# A nanobody against a stress-response A/B barrel protein

The chemical problem at this site is one of mixed character: a largely helical surface sets charged and polar side chains right beside aromatic and aliphatic ones, and a binder has to accommodate both. The target is a bacterial stress-response A/B barrel domain-containing protein, and the binder is a nanobody. All structures and binding effects described here come from prediction, with none measured at the bench.

Target: MSHHLVQILLPLFDNQHEPLPGELHEQVKAKLTHEFGGVTAYVQAPAEGRWKDAGDETRDEMVMYEAVVDELDPAWWAQYRIVLMSHFQQKDIMVRALPILRL

Starting nanobody: DVQLVESGGGLVQPGGSLRLSCAYSGSTYDIEIIDWYRQAPGKERELVAGIAINYLGGADSTNYADSVKGRFTISRDSAKNTVYLQMNSLKPEDTAVYYCNALVLSGRKARTYWGQGTQVTVSS

Numbering runs sequentially along each chain rather than by an antibody scheme. Each candidate makes one replacement in the nanobody and is compared with the template, the best design so far.

## CDR2 and CDR3 against the helices

The first candidate is p.Asn54Leu in CDR2, where the asparagine only grazes the target's Glu23, Leu24, Gln27 and His87. Computed binding goes up, and this becomes the template. Leucine packs against Glu23, Leu24 and Gln27, while the binder's Ile53 gains a backbone hydrogen bond to Gln27. A nonpolar side chain probably suits Leu24 and the methylene groups of its polar neighbours better than an amide does.

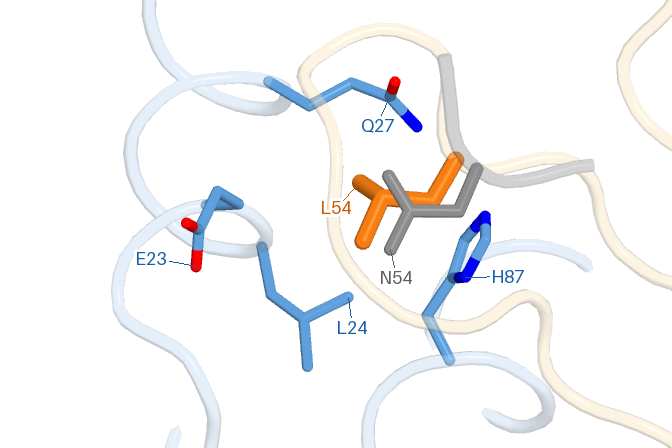
Position 54 with p.Asn54Leu, the old side chain gray, the new one orange, and target Glu23, Leu24, Gln27 and His87 blue. Here and below, any dashes link polar atoms that lie close in one sampled model; the discussion ignores those that don't recur across predictions.

In CDR3, Leu105 rests on target Trp76, Gln79 and Tyr80, and its backbone hydrogen-bonds to Lys31. The replacement p.Leu105Pro brings a large predicted loss, and no reliable pose emerges. Proline lacks an amide hydrogen, restricts the backbone and has less reach, so it could upset both kinds of contact.

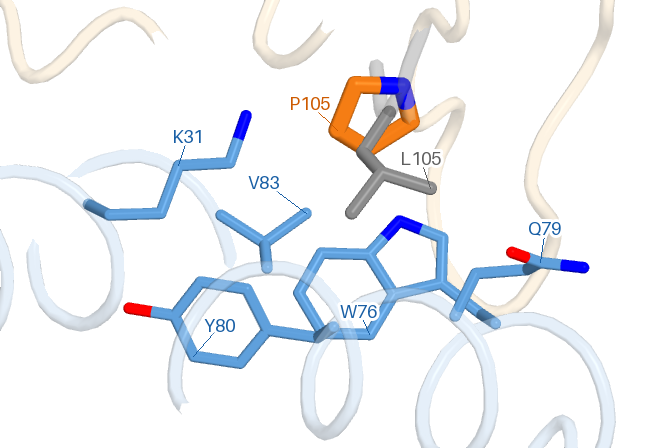
The p.Leu105Pro variant overlaid on the template's pose, with target Lys31, Trp76, Gln79, Tyr80 and Val83.

Next, p.Ile53Val shortens a CDR2 residue whose backbone bonds to target Gln27 and His87. The change is computed to be unfavorable. Both bonds survive, although one from framework Ser61 to the backbone of target Ser86 disappears. Isoleucine's extra carbon may help support the loop.

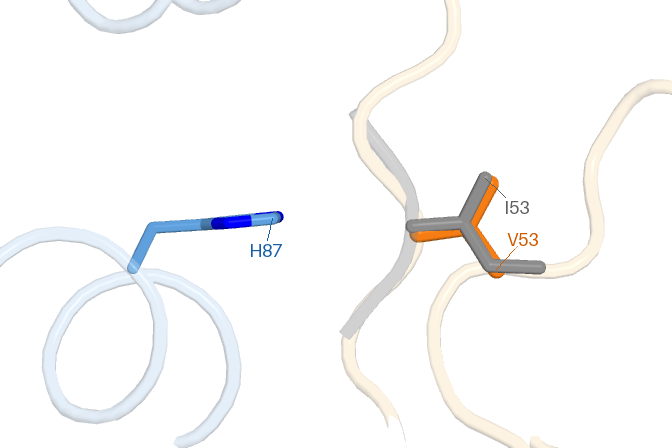
The p.Ile53Val replacement beside target His87.

Its neighbour Ala52 packs against target His87. With p.Ala52Gln, computed binding goes down sharply and the complex cannot be placed with confidence. The likely difficulty is fitting a long polar side chain into space that suits a methyl group.

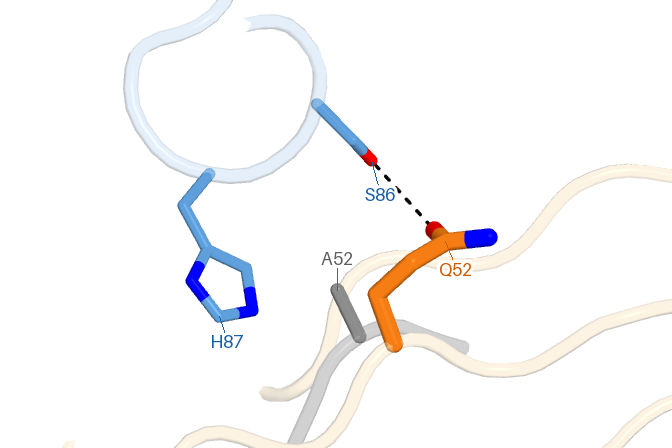
Target Ser86 and His87 near p.Ala52Gln.

Back at Ile53, with its backbone bonds to target Gln27 and His87, comes p.Ile53Arg. It is predicted to be strongly deleterious, leaving no dependable pose. Since valine also falls short, this position seems to need both the size and the nonpolar character of isoleucine.

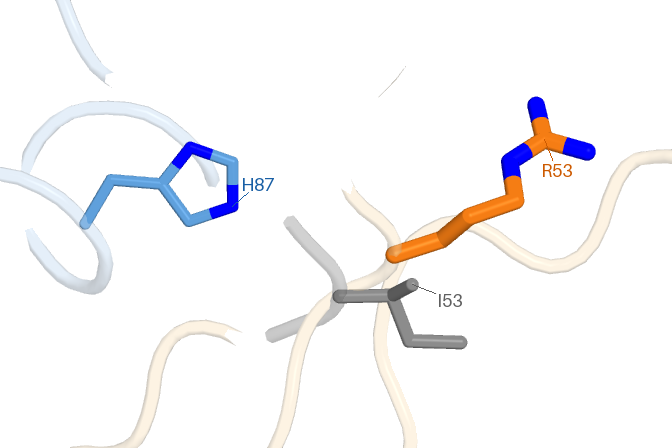
The p.Ile53Arg replacement, drawn with target His87.

The replacement p.Leu105Glu puts an acid where leucine meets target Trp76, Gln79 and Tyr80. The predicted loss is large, and the binding mode becomes uncertain. Pressing a carboxylate against aromatic rings would strip away its water with little compensation.

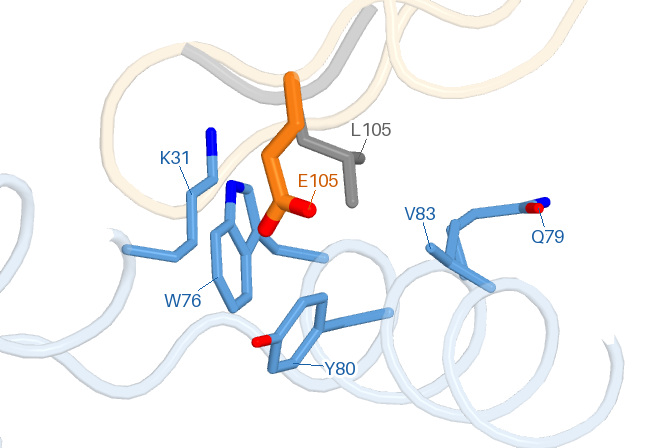
The p.Leu105Glu variant superposed on the template's pose, among target Lys31, Trp76, Gln79, Tyr80 and Val83.

Tyr55 in CDR2 engages target Gln27 through its backbone, and p.Tyr55Phe removes only the ring hydroxyl. Computed binding goes down. The backbone bond remains, so the contacts offer no explanation.

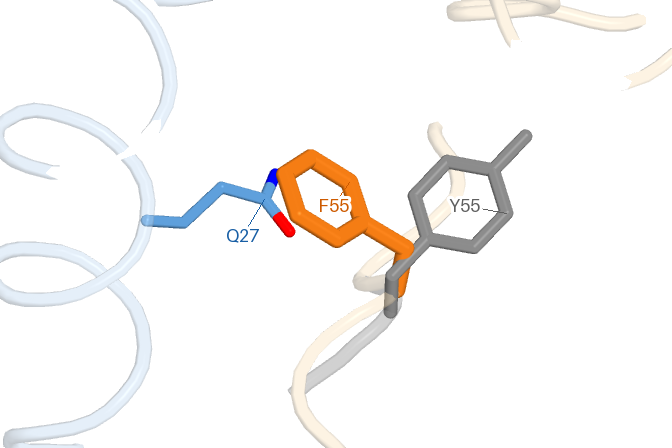
Target Gln27 alongside p.Tyr55Phe.

With p.Leu105Trp, an indole replaces the leucine lying on target Trp76, Gln79 and Tyr80. This is computed to be highly unfavorable, and no convincing pose is found. Hydrophobicity alone is evidently insufficient, and the ring is probably too bulky.

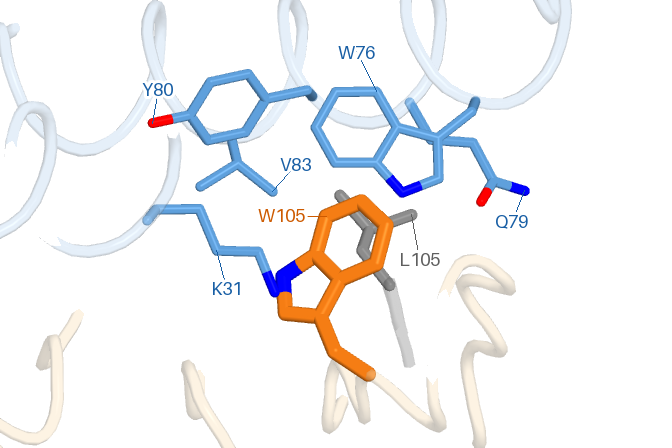
The p.Leu105Trp replacement with target Lys31, Trp76, Gln79, Tyr80 and Val83.

Leu56 in CDR2 leans on target Glu26 and Gln27. The replacement p.Leu56Val gives a predicted gain and joins Leu54 in the template. Valine keeps Gln27 but contacts Glu23 in place of Glu26, so the shorter side chain may sit more comfortably against this helix. The binder's Ser61 loses its bond to target Ser86 here too, which suggests that bond is dispensable.

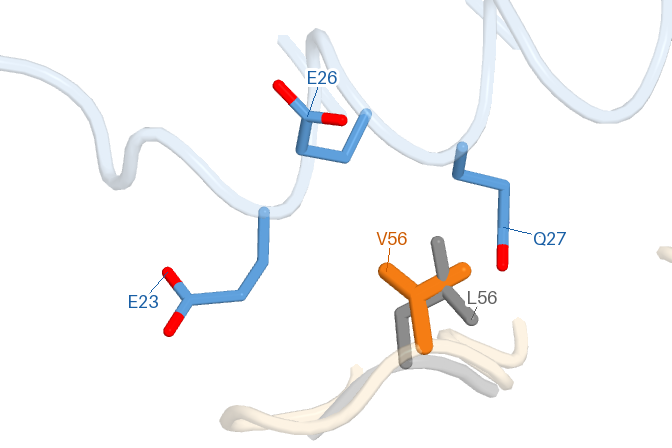
The p.Leu56Val replacement facing target Glu23, Glu26 and Gln27.

On this new template, p.Leu105Glu is tried again, with the leucine still on target Trp76, Gln79 and Tyr80. Computed binding falls steeply, once more without a trustworthy pose. The change in CDR2 apparently does nothing to offset a charge on the aromatic patch.

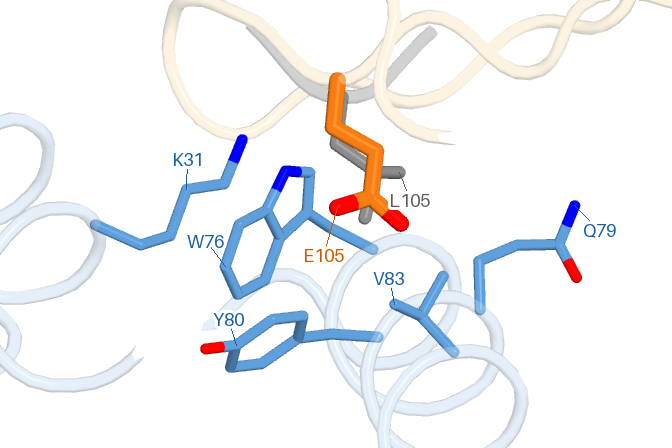
Target Lys31, Trp76, Gln79, Tyr80 and Val83 around p.Leu105Glu.

The candidate p.Ala52Asn places a shorter amide than glutamine at the alanine that touches target His87. A large predicted loss follows. Asparagine hydrogen-bonds to target Ser86, but the His87 packing is gone. Both amides probably crowd this spot, and a new hydrogen bond does not repay the cost.

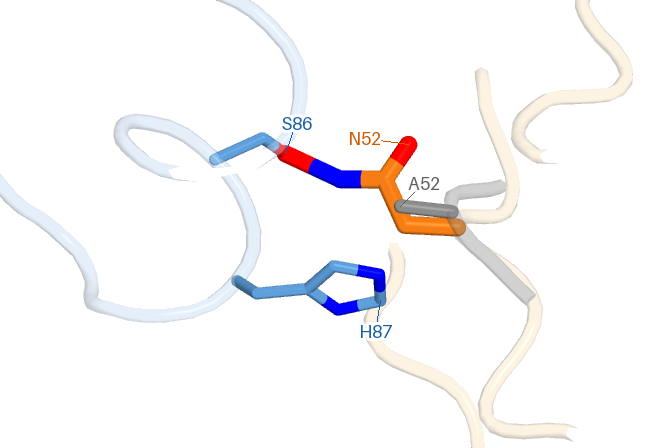
The p.Ala52Asn replacement near target Ser86 and His87.

## CDR1 and the flanking contacts

Tyr29 in CDR1 has no persistent contact with the target. Trimming it with p.Tyr29Ser is predicted to be neutral. Serine makes no lasting contact either, as fits a position outside the working interface, and the template keeps tyrosine.

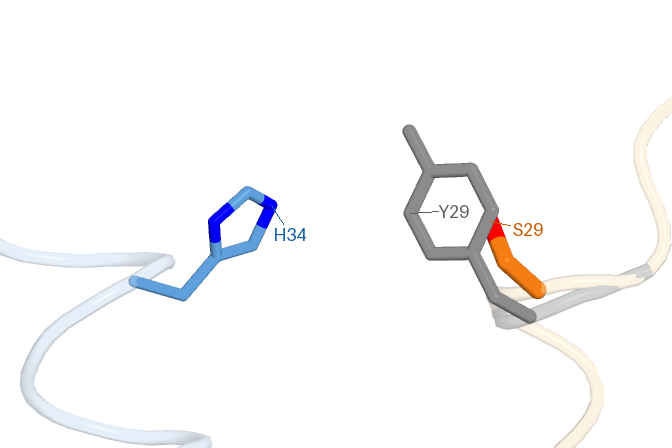
The p.Tyr29Ser replacement, shown with target His34.

In CDR3, p.Leu103Arg changes a leucine that packs on target Gln79. It is computed to be very unfavorable. Arginine hydrogen-bonds to Gln79 in place of that packing, and its charge is probably a poor match for a surface that also includes target Ile82 and Val83.

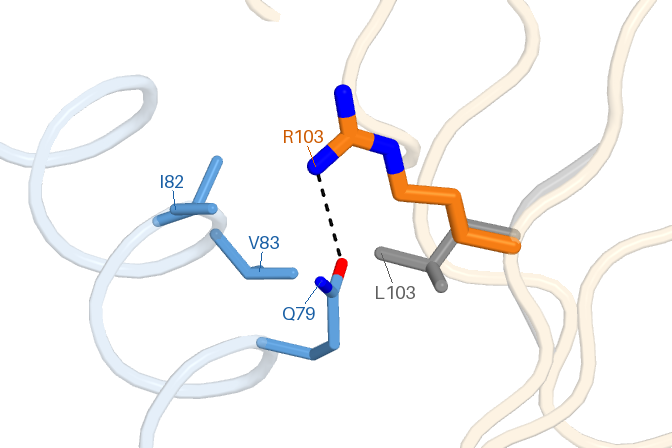
Target Gln79, Ile82 and Val83 beside p.Leu103Arg.

Val56 contacts target Glu23 and Gln27, and p.Val56Thr exchanges one of its methyls for a hydroxyl. Computed binding holds about level, so valine stays. Threonine hydrogen-bonds to the Glu23 backbone and packs against Glu26 and Gln27. A compact, branched shape seems to matter more here than polarity.

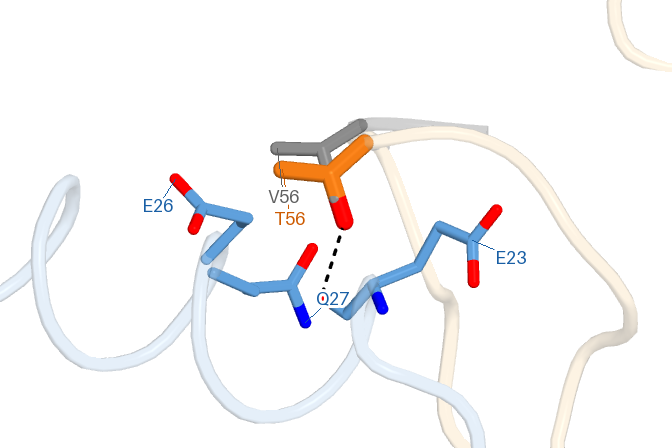
The p.Val56Thr replacement with target Glu23, Glu26 and Gln27.

## The aromatic patch and its charged border

The replacement p.Leu105Ile substitutes an isomer for the leucine that touches target Trp76, Gln79 and Tyr80 and bonds to Lys31. It is predicted to be deleterious, though less so than the other changes here. Isoleucine retains all those contacts, but the binder's Arg108 loses its hydrogen bonds to target Glu35 and its packing on Phe36. Branching nearer the backbone may shift the rest of the loop.

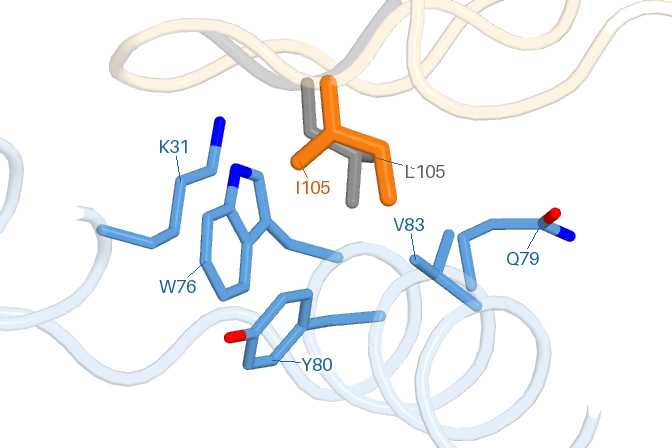
The p.Leu105Ile replacement among target Lys31, Trp76, Gln79, Tyr80 and Val83.

Arg108 itself forms a salt bridge with target Asp70, lies against Phe36 and hydrogen-bonds to Glu35. With p.Arg108Lys, computed binding is essentially unchanged, and arginine is retained. Lysine gives up a bond to the Glu35 backbone but preserves the salt bridge, the packing and its own backbone bond to Glu35. Either long cation appears adequate.

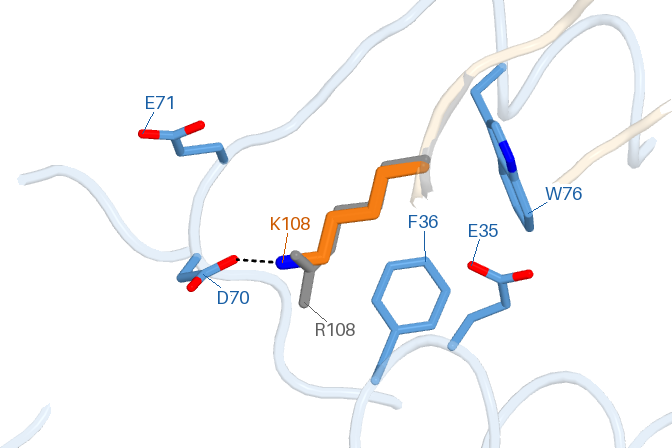
Target Glu35, Phe36, Asp70, Glu71 and Trp76 around p.Arg108Lys.

Glu32 in CDR1 pairs with target Lys31 and touches Val83, and p.Glu32Lys reverses its charge. Computed binding drops heavily, with no well-defined pose. The natural inference is that an attraction to Lys31 has become a repulsion.

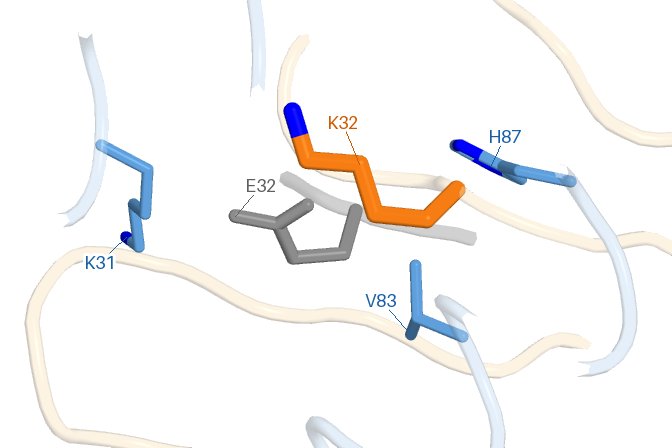
The p.Glu32Lys replacement near target Lys31, Val83 and His87.

Gly107 in CDR3 makes a backbone hydrogen bond to target Glu35. Adding a side chain with p.Gly107Asn is predicted to be neutral, and the template stands. The bond persists, perhaps because asparagine tolerates many of the backbone conformations that glycine adopts.

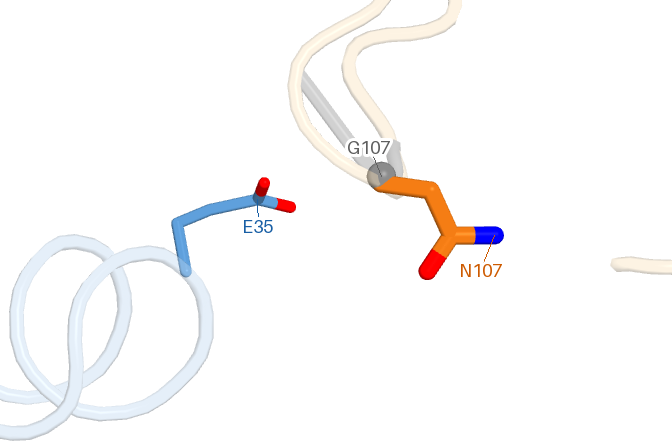
The p.Gly107Asn replacement next to target Glu35.

## The whole interface

The best design carries p.Asn54Leu and p.Leu56Val. Its predicted binding is far better than that of the starting nanobody, although the modelled interface is only moderately confident.

Final nanobody: DVQLVESGGGLVQPGGSLRLSCAYSGSTYDIEIIDWYRQAPGKERELVAGIAILYVGGADSTNYADSVKGRFTISRDSAKNTVYLQMNSLKPEDTAVYYCNALVLSGRKARTYWGQGTQVTVSS

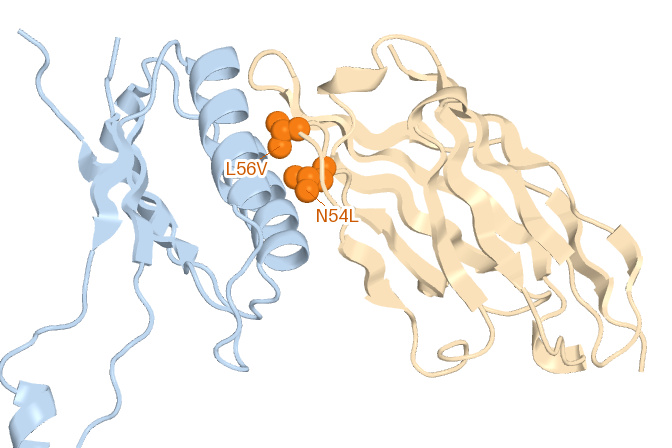
The final complex, with the target pale blue, the nanobody pale orange, and the side chains from p.Asn54Leu and p.Leu56Val as orange spheres.

The predictions favor closely fitted aliphatic side chains bordered by complementary charges. In CDR3, binder Leu105 suits the target's Trp76, Gln79 and Tyr80 better than any alternative tried, and Leu103 supplies nonpolar packing on Gln79. In CDR2, they favor a small Ala52 against target His87, leucine at 54 against Leu24, and valine or threonine at 56 along the same helix. Binder Ile53 and Tyr55 are best retained, even though their bonds to the target use the backbone. For charge, the preferred arrangement is binder Glu32 opposite target Lys31, and arginine or lysine at 108 opposite Asp70. Binder positions 29 and 107 tolerate the one change tried at each.

The predictions argue against charged residues at binder positions 53, 103 and 105, amides at 52, a cation at 32, and altered bulk or branching at 105. On this surface, an added hydrogen bond appears a poor exchange for well-fitted packing.